Designing a minibinder against the E1 helicase domain of human papillomavirus type 41

The chemical problem at this site was a mixed surface: largely helical, with aromatic and aliphatic side chains lying among arginines, histidines and a glutamate. Covering such a surface displaces water from oily and charged groups alike. The target was the SF3 helicase domain of replication protein E1 from human papillomavirus type 41, and the binder was a helical protein of 70 residues. All structures and outcomes here came from computation, with nothing measured.

Target sequence: NSWRGIVHFLRYQGQEFLPFMCKMHNFLHHRPKKSTLVLCGPSDTGKSYFANGLNKFLDGHVLSFVSNGSHFWLSPLRGARCCLIDDATLTFWRYADQNMRALLDGYEISIDAKHRNPMQTRAPPLIITTNEDIMRLDEFKYLQTRTMYVYFNKPFPLKGNGQPL

Starting binder: SERRRELERILDRVADLAEDGADDPERRERNMDRIQDIHAGMDPDAQSDFIDLLEANPDRLRLLIDFFLR

Each variant was built on and compared with the template, meaning the best design so far. Edited residues always belong to the binder, and the residues they touch belong to the target.

The first variant put threonine in place of Glu55, which lay in helix 3, touching the target's Val7 and forming a salt bridge with Arg11. Predicted binding was essentially unchanged. Threonine kept the Val7 contact without the bridge, suggesting that this charge pair contributed little overall.

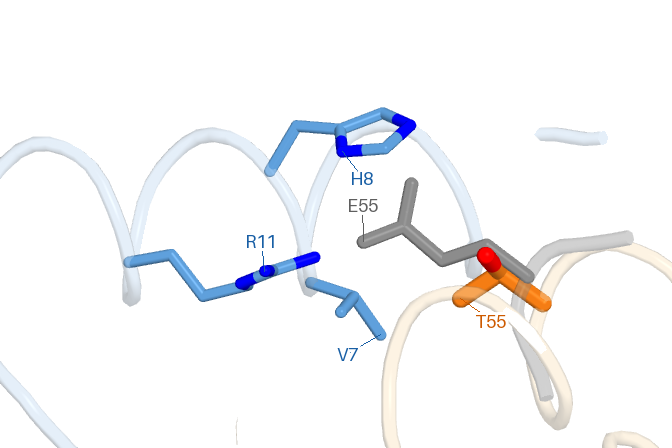
Threonine in place of Glu55 near target Val7, His8 and Arg11, with the old side chain gray, the new one orange and target residues blue. Dashes in these pictures mark polar contacts in a single prediction; the discussion ignores those that don't recur across predictions.

Next came leucine in place of the same Glu55. The model suggested higher affinity than before. Leucine lay against Arg4, Val7 and His8, with a backbone hydrogen bond to Arg4, and probably covered nonpolar surface beyond threonine's reach. This became the template.

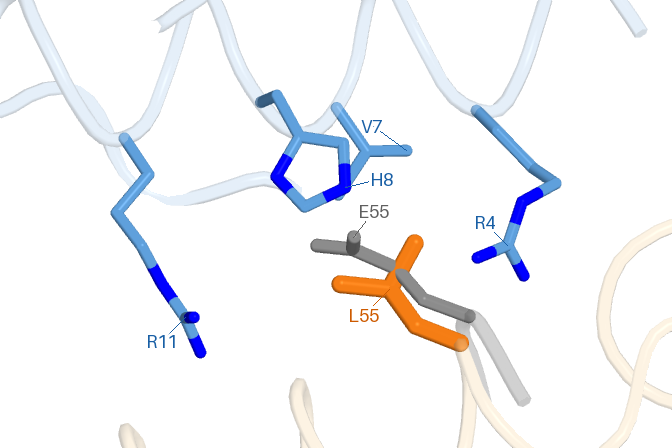
Leucine in place of Glu55, with target Arg4, Val7, His8 and Arg11.

Arginine in place of Gln47, tyrosine in place of Ser48 and leucine in place of Phe68 came together. Gln47 had grazed Glu16, the Ser48 backbone had bonded to Arg11, and Phe68 in helix 4 had covered Leu18, Met21 and Cys22. The combination was likely a setback. Arg47 paired with Glu16 and Tyr48 leaned on Arg11, but Leu68 lost Leu18 and Cys22, which may have outweighed those gains.

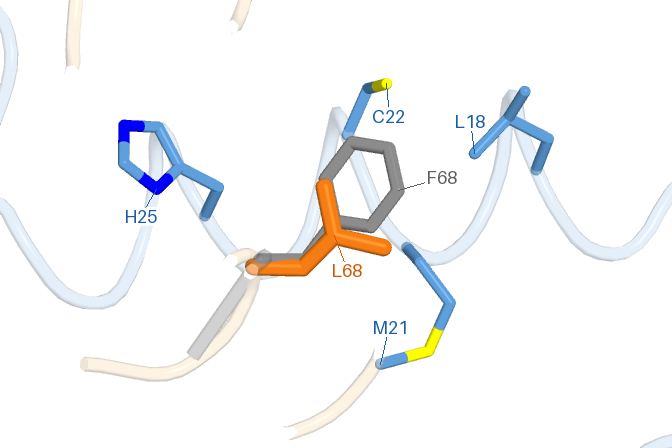
Leucine in place of Phe68, with target Leu18, Met21, Cys22 and His25.

In helix 4, aspartate went in place of Leu61, which touched Phe17, and tryptophan in place of Ile65, which touched Trp3. Predicted binding weakened sharply. The binder could not be placed reliably, so there were no contacts to interpret. A charge beside Phe17 or crowding at Trp3 could each have been responsible.

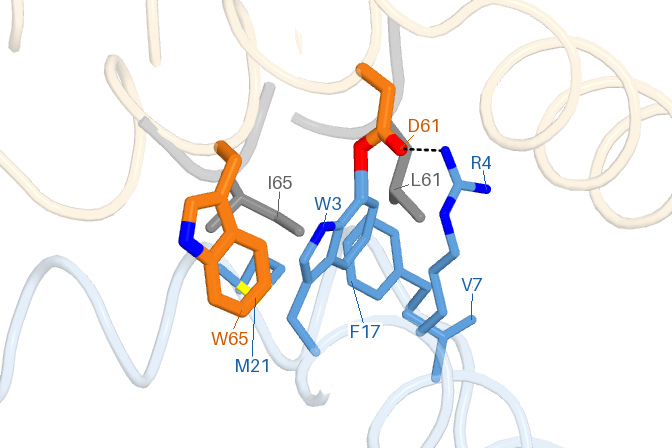
Tryptophan in place of Ile65 and aspartate in place of Leu61, with target Trp3, Val7, Phe17 and Met21.

Another variant had aspartate in place of Glu29, lysine in place of Gln47 and glutamine in place of Arg70. Glu29 in helix 2 had engaged His25 and Arg31, Gln47 had skimmed Glu16, and the backbone of the terminal Arg70 had bonded to His29. The model put affinity higher than before. Lys47 formed a salt bridge with Glu16, Asp29 kept the bridge to Arg31, and Gln70 kept the backbone bond. The new charge pair was a plausible cause, though not isolated. All three edits entered the template.

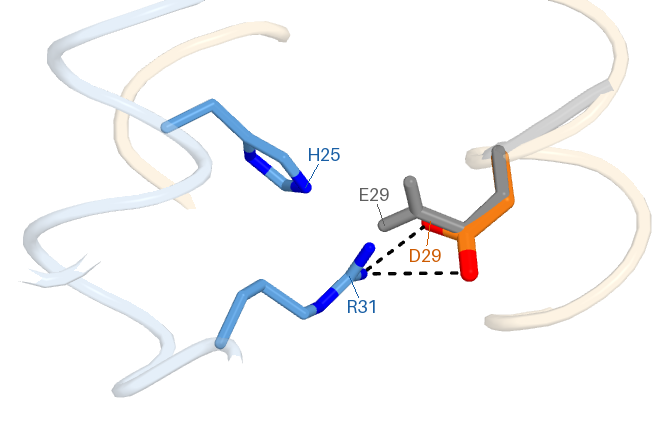
Aspartate in place of Glu29, with target His25 and Arg31.

Glutamate in place of Asp29, the partner of Arg31, was paired with tyrosine in place of His39, which rested on Glu16, Leu18 and Pro19. This was likely a wash. Glu29 traded the salt bridge for a hydrogen bond to His25, and tyrosine touched the same residues as histidine, apparently an even exchange.

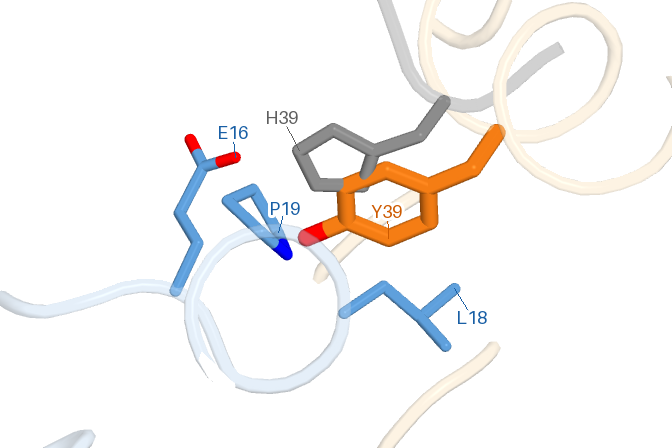
Tyrosine in place of His39, with target Glu16, Leu18 and Pro19.

Helix 3 then received glutamate in place of Ile51 and glutamine in place of Leu54. Both old residues had touched Phe17, and Ile51 also met Arg11. Computed binding fell far below the template's. Glu51 made a salt bridge with Arg11 and a hydrogen bond to the Phe17 backbone, while Gln54 hardly reached the target. The polar bonds probably could not repay the loss of hydrophobic cover on the ring.

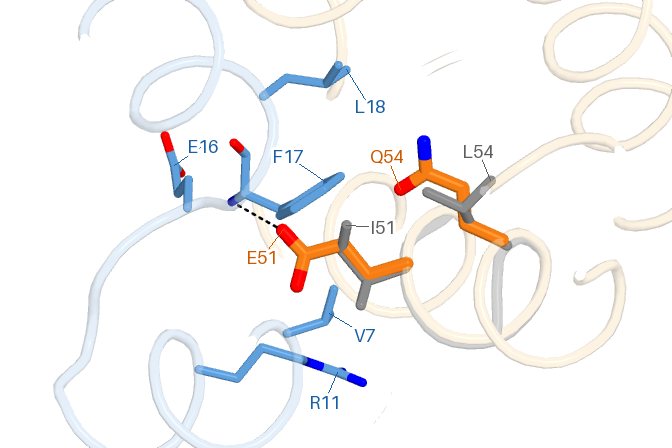
Glutamate in place of Ile51 and glutamine in place of Leu54, with target Arg11, Phe17 and Leu18.

Helix 2 received phenylalanine in place of Gln36, which touched Cys22, and tyrosine in place of His39, over Glu16, Leu18 and Pro19. The model suggested lower affinity. Phe36 added Pro19 and Tyr39 hydrogen bonded to Glu16, so the contacts did not explain the drop. Two large rings a helical turn apart may have fitted awkwardly.

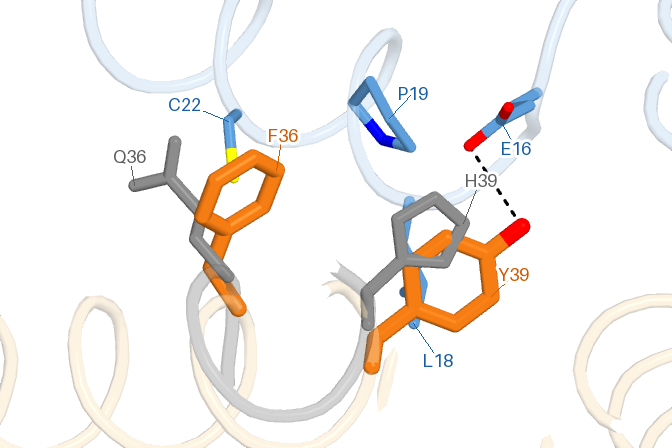
Tyrosine in place of His39 and phenylalanine in place of Gln36, with target Glu16, Leu18, Pro19 and Cys22.

Threonine in place of Met32, asparagine in place of Leu55 and tryptophan in place of Ile65 followed. Met32 had touched His25, Leu55 the patch of Arg4, Val7 and His8, and Ile65 Trp3. This was likely a large setback. Thr32 and Trp65 both gained neighbors, but Asn55 made only glancing contact. Uncovering that patch was one possible cause, and the bulk of Trp65, present in an earlier steep drop, was another.

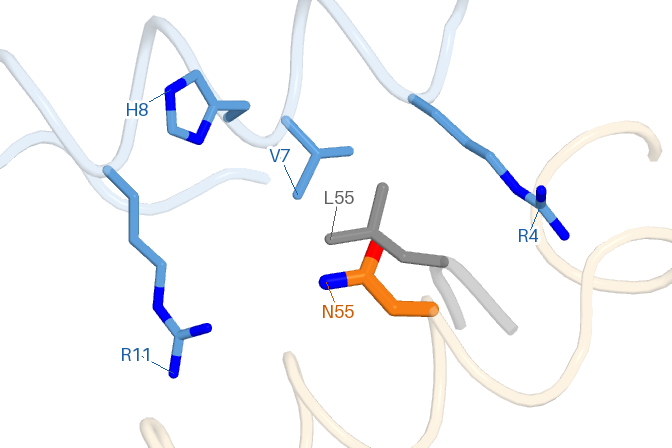
Asparagine in place of Leu55, with target Arg4, Val7, His8 and Arg11.

Glutamate in place of Asp29, beside Arg31, was next combined with isoleucine in place of Gln36, beside Cys22. Predicted binding stayed about level with the template. Glu29 reached both His25 and Arg31, and Ile36 added Leu18. Elsewhere the binder's Leu55 slipped off His8, perhaps offsetting these gains.

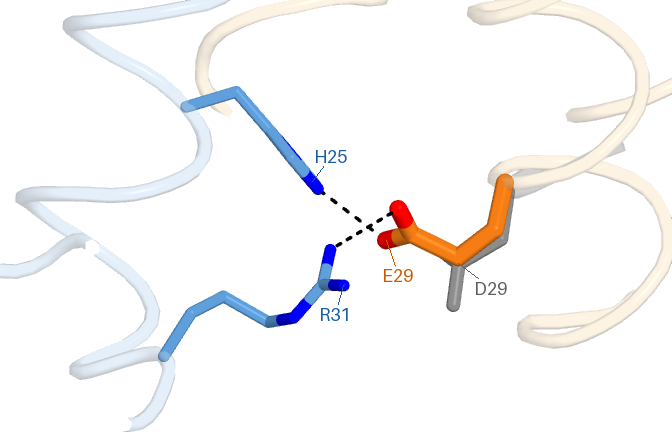
Glutamate in place of Asp29, with target His25 and Arg31.

Arginine went in place of Lys47, isoleucine in place of Arg62 and leucine in place of Phe67. Only Lys47 had held a steady contact, its bridge to Glu16. Modelled affinity came out lower than before. Arg47 kept that bridge, Ile62 brushed Trp3 and Leu67 found no lasting partner. The binder's Asp29 lost its bridge to Arg31, but the contacts pointed to no particular edit.

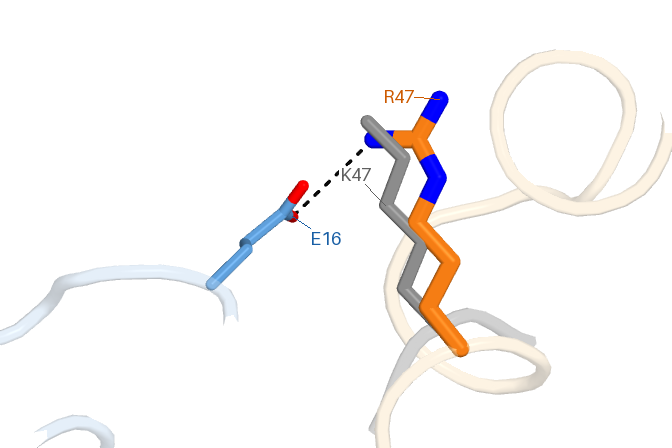
Arginine in place of Lys47, with target Glu16.

Lysine in place of Arg28, which lay on His25 close to the like charge of Arg31, accompanied aspartate in place of Leu55, on the Val7 patch. The pair was likely a setback. Lys28 kept His25, while Asp55 formed a salt bridge with Arg4 but left Val7 and His8. A charge pair seemed a poor substitute for leucine's nonpolar contact.

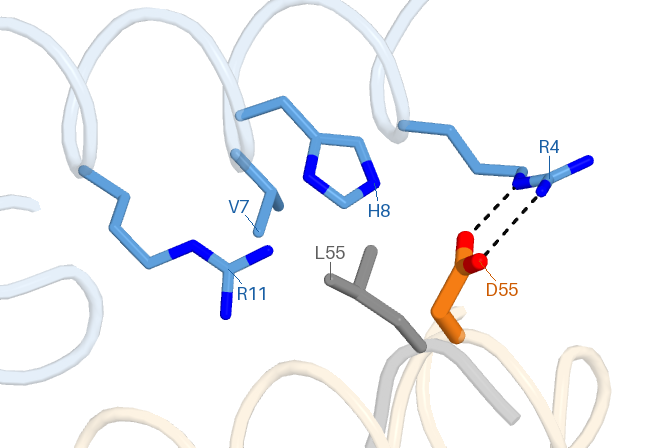
Aspartate in place of Leu55, with target Arg4, Val7, His8 and Arg11.

Glutamate in place of Asp29 and tyrosine in place of His39 returned, now with glutamine in place of Leu55. The old residues had met Arg31, the Leu18 area and the Val7 patch, respectively. Predicted binding weakened. Gln55 touched Val7 and hydrogen bonded to Arg4 and Arg11, but lost His8. Since the other two edits had been neutral together, glutamine was the probable cause, presumably being too polar for this spot.

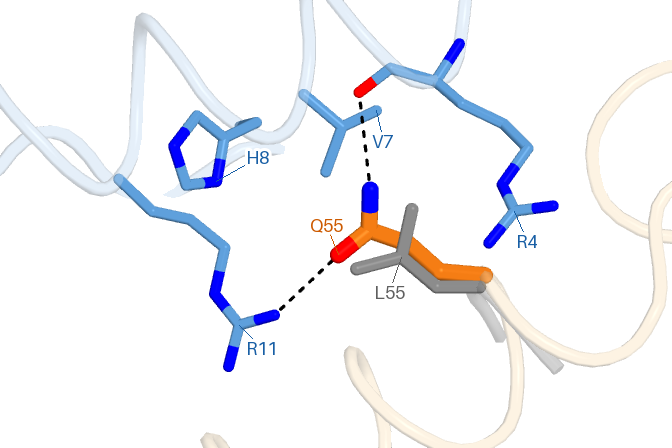
Glutamine in place of Leu55, with target Arg4, Val7, His8 and Arg11.

Glutamine in place of Leu55, on that same patch, was also tried with arginines in place of Ser48 and Asp59. Ser48 had a backbone bond to Arg11, and Asp59 had no regular partner. The model suggested much lower affinity. Gln55 again lost His8, Arg59 made no steady contact, and Arg48 brought positive charge next to Arg11. Repulsion may have compounded the loss of leucine.

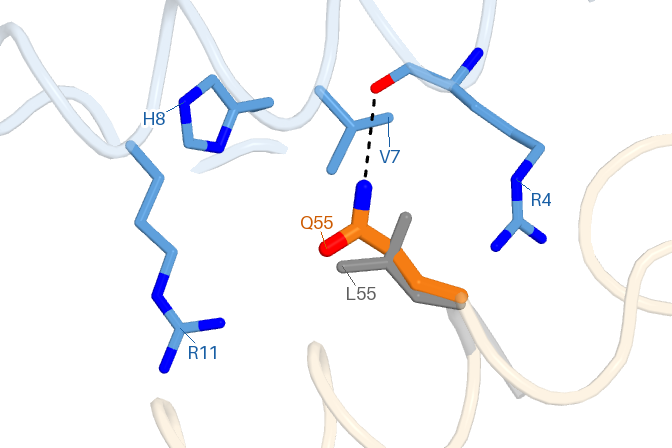
Glutamine in place of Leu55, shown among target Arg4, Val7, His8 and Arg11.

Proline went in place of Asp29, phenylalanine in place of Ile51 and serine in place of Leu69. Asp29 had paired with Arg31, Ile51 had touched Arg11 and Phe17, and Leu69 had nestled among Trp3, Met21 and Leu28. This was likely a major setback. Phe51 added Val7 and Glu16, but Pro29 lost the bridge and Ser69 scarcely reached the target. Lost hydrophobic contact, a proline in a helix and crowding at position 51 could all have contributed.

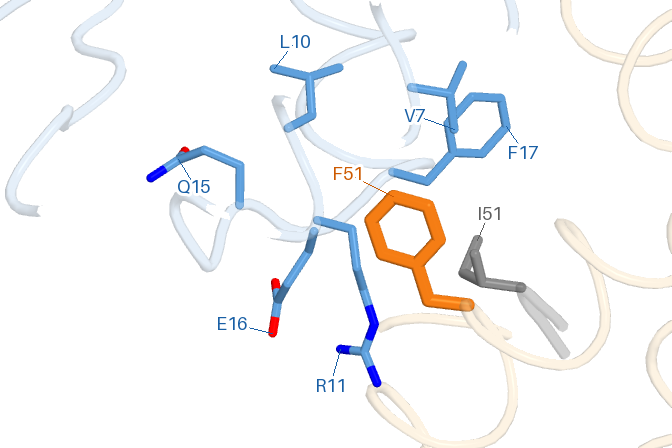
Phenylalanine in place of Ile51, with target Val7, Arg11, Glu16 and Phe17.

A single edit put tryptophan in place of Leu55, which spanned Arg4, Val7 and His8. Predicted binding was far weaker than the template's. Tryptophan held on to Arg4 alone, and the binder's Ile51 lost Arg11. The ring was probably too large to settle where leucine had, so hydrophobicity alone did not seem sufficient.

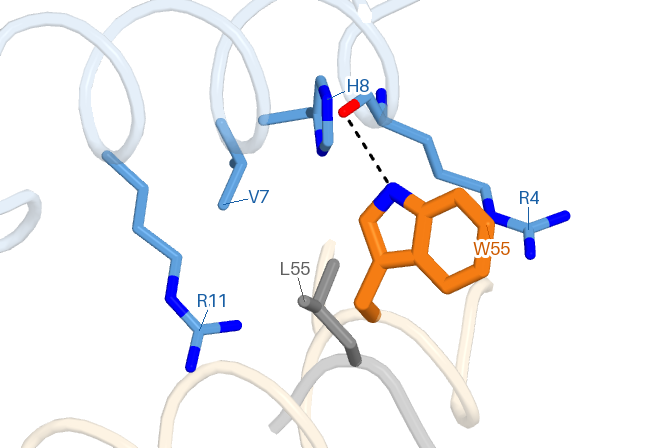
Tryptophan in place of Leu55, with target Arg4, Val7, His8 and Arg11.

Glutamate in place of Asp29, which bridged to Arg31, was then joined by methionine in place of Gln36, which touched Cys22. The model left affinity slightly higher. Glu29 engaged His25 and Arg31, and Met36 stretched across Leu18, Pro19 and Cys22. The matching variant with isoleucine had been neutral, so the small gain plausibly came from methionine's flexible reach. Both edits entered the template.

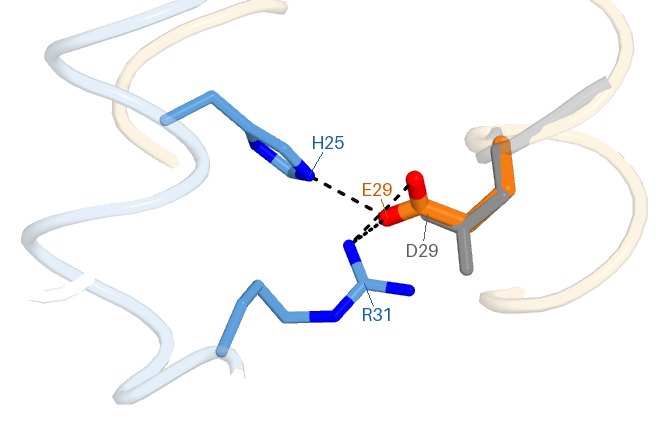
Glutamate in place of Asp29, beside target His25 and Arg31.

In the binder's helix 1, glutamate went in place of Asp12, alanine in place of Asp16 and valine in place of Ala18. None had touched the target consistently. The set was likely a wash. The new residues also stayed out of the interface, which probably explained the result.

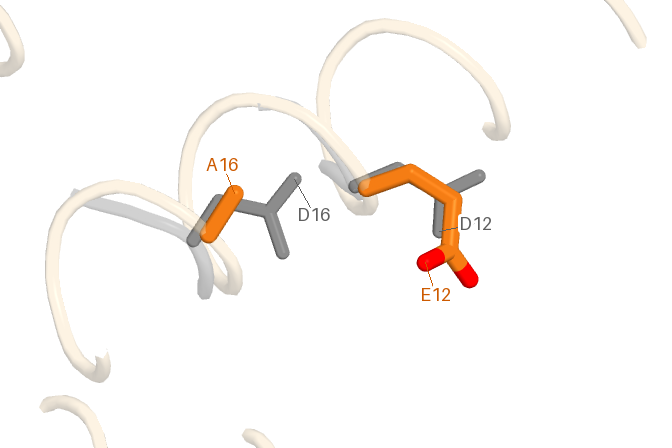
Glutamate in place of Asp12 and alanine in place of Asp16, with no target residue near enough to draw.

Leucine in place of Met36 came with phenylalanine in place of His39. Between them, the old residues had covered Glu16, Leu18, Pro19 and Cys22. Predicted binding weakened relative to the template. The replacements kept the same neighbors, but the binder's Leu54 lost Phe17 and its Leu61 lost Val7, hinting at a shift in the overall fit.

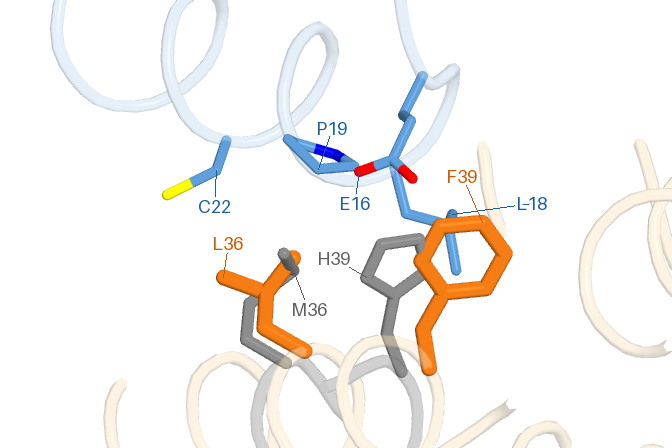
Leucine in place of Met36 and phenylalanine in place of His39, with target Glu16, Leu18, Pro19 and Cys22.

The best design overall carried Met36, Lys47, Leu55 and Gln70, with position 29 back at its original glutamate. It was predicted to bind far better than the starting design, and its interface was modelled with confidence.

Final binder: SERRRELERILDRVADLAEDGADDPERRERNMDRIMDIHAGMDPDAKSDFIDLLLANPDRLRLLIDFFLQ

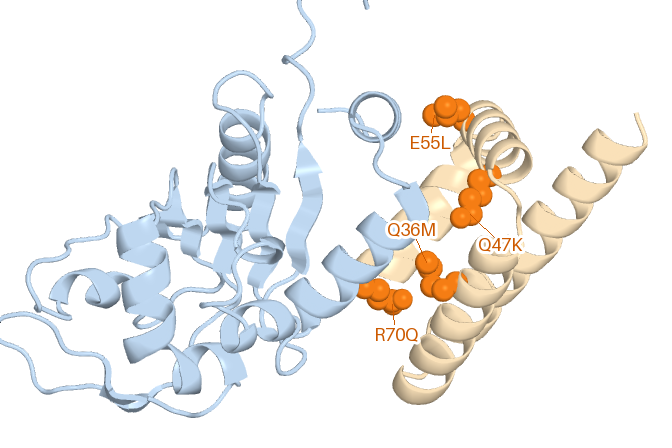
The final complex, with the target pale blue, the binder pale orange and side chains that differ from the start as orange spheres.

The predictions favored a hydrophobic center built from side chains of fitting size. The clearest case was leucine at binder position 55, against the target's Arg4, Val7 and His8. The binder's Ile51, Leu54 and Leu61 surrounded the target's Phe17, while its Ile65, Phe68 and Leu69 covered the surface around Trp3, Leu18 and Met21. Variants that changed these six fared worse, though always with several edits at once. Along helix 2, the predictions leaned toward flexible methionine at 36, with histidine retained at 39.

Around that center, the favored design matched charges: lysine at 47 for the target's Glu16, an acidic residue at 29 for Arg31, and the never-edited Asp52 for Arg11. The predictions argued against polar residues or tryptophan at 55 and, less directly, against polar residues elsewhere in the center, bulkier rings at 36 and 65, and positive charge beside Arg11. Added hydrogen bonds and salt bridges did not rescue predicted binding in variants that gave up central hydrophobic side chains.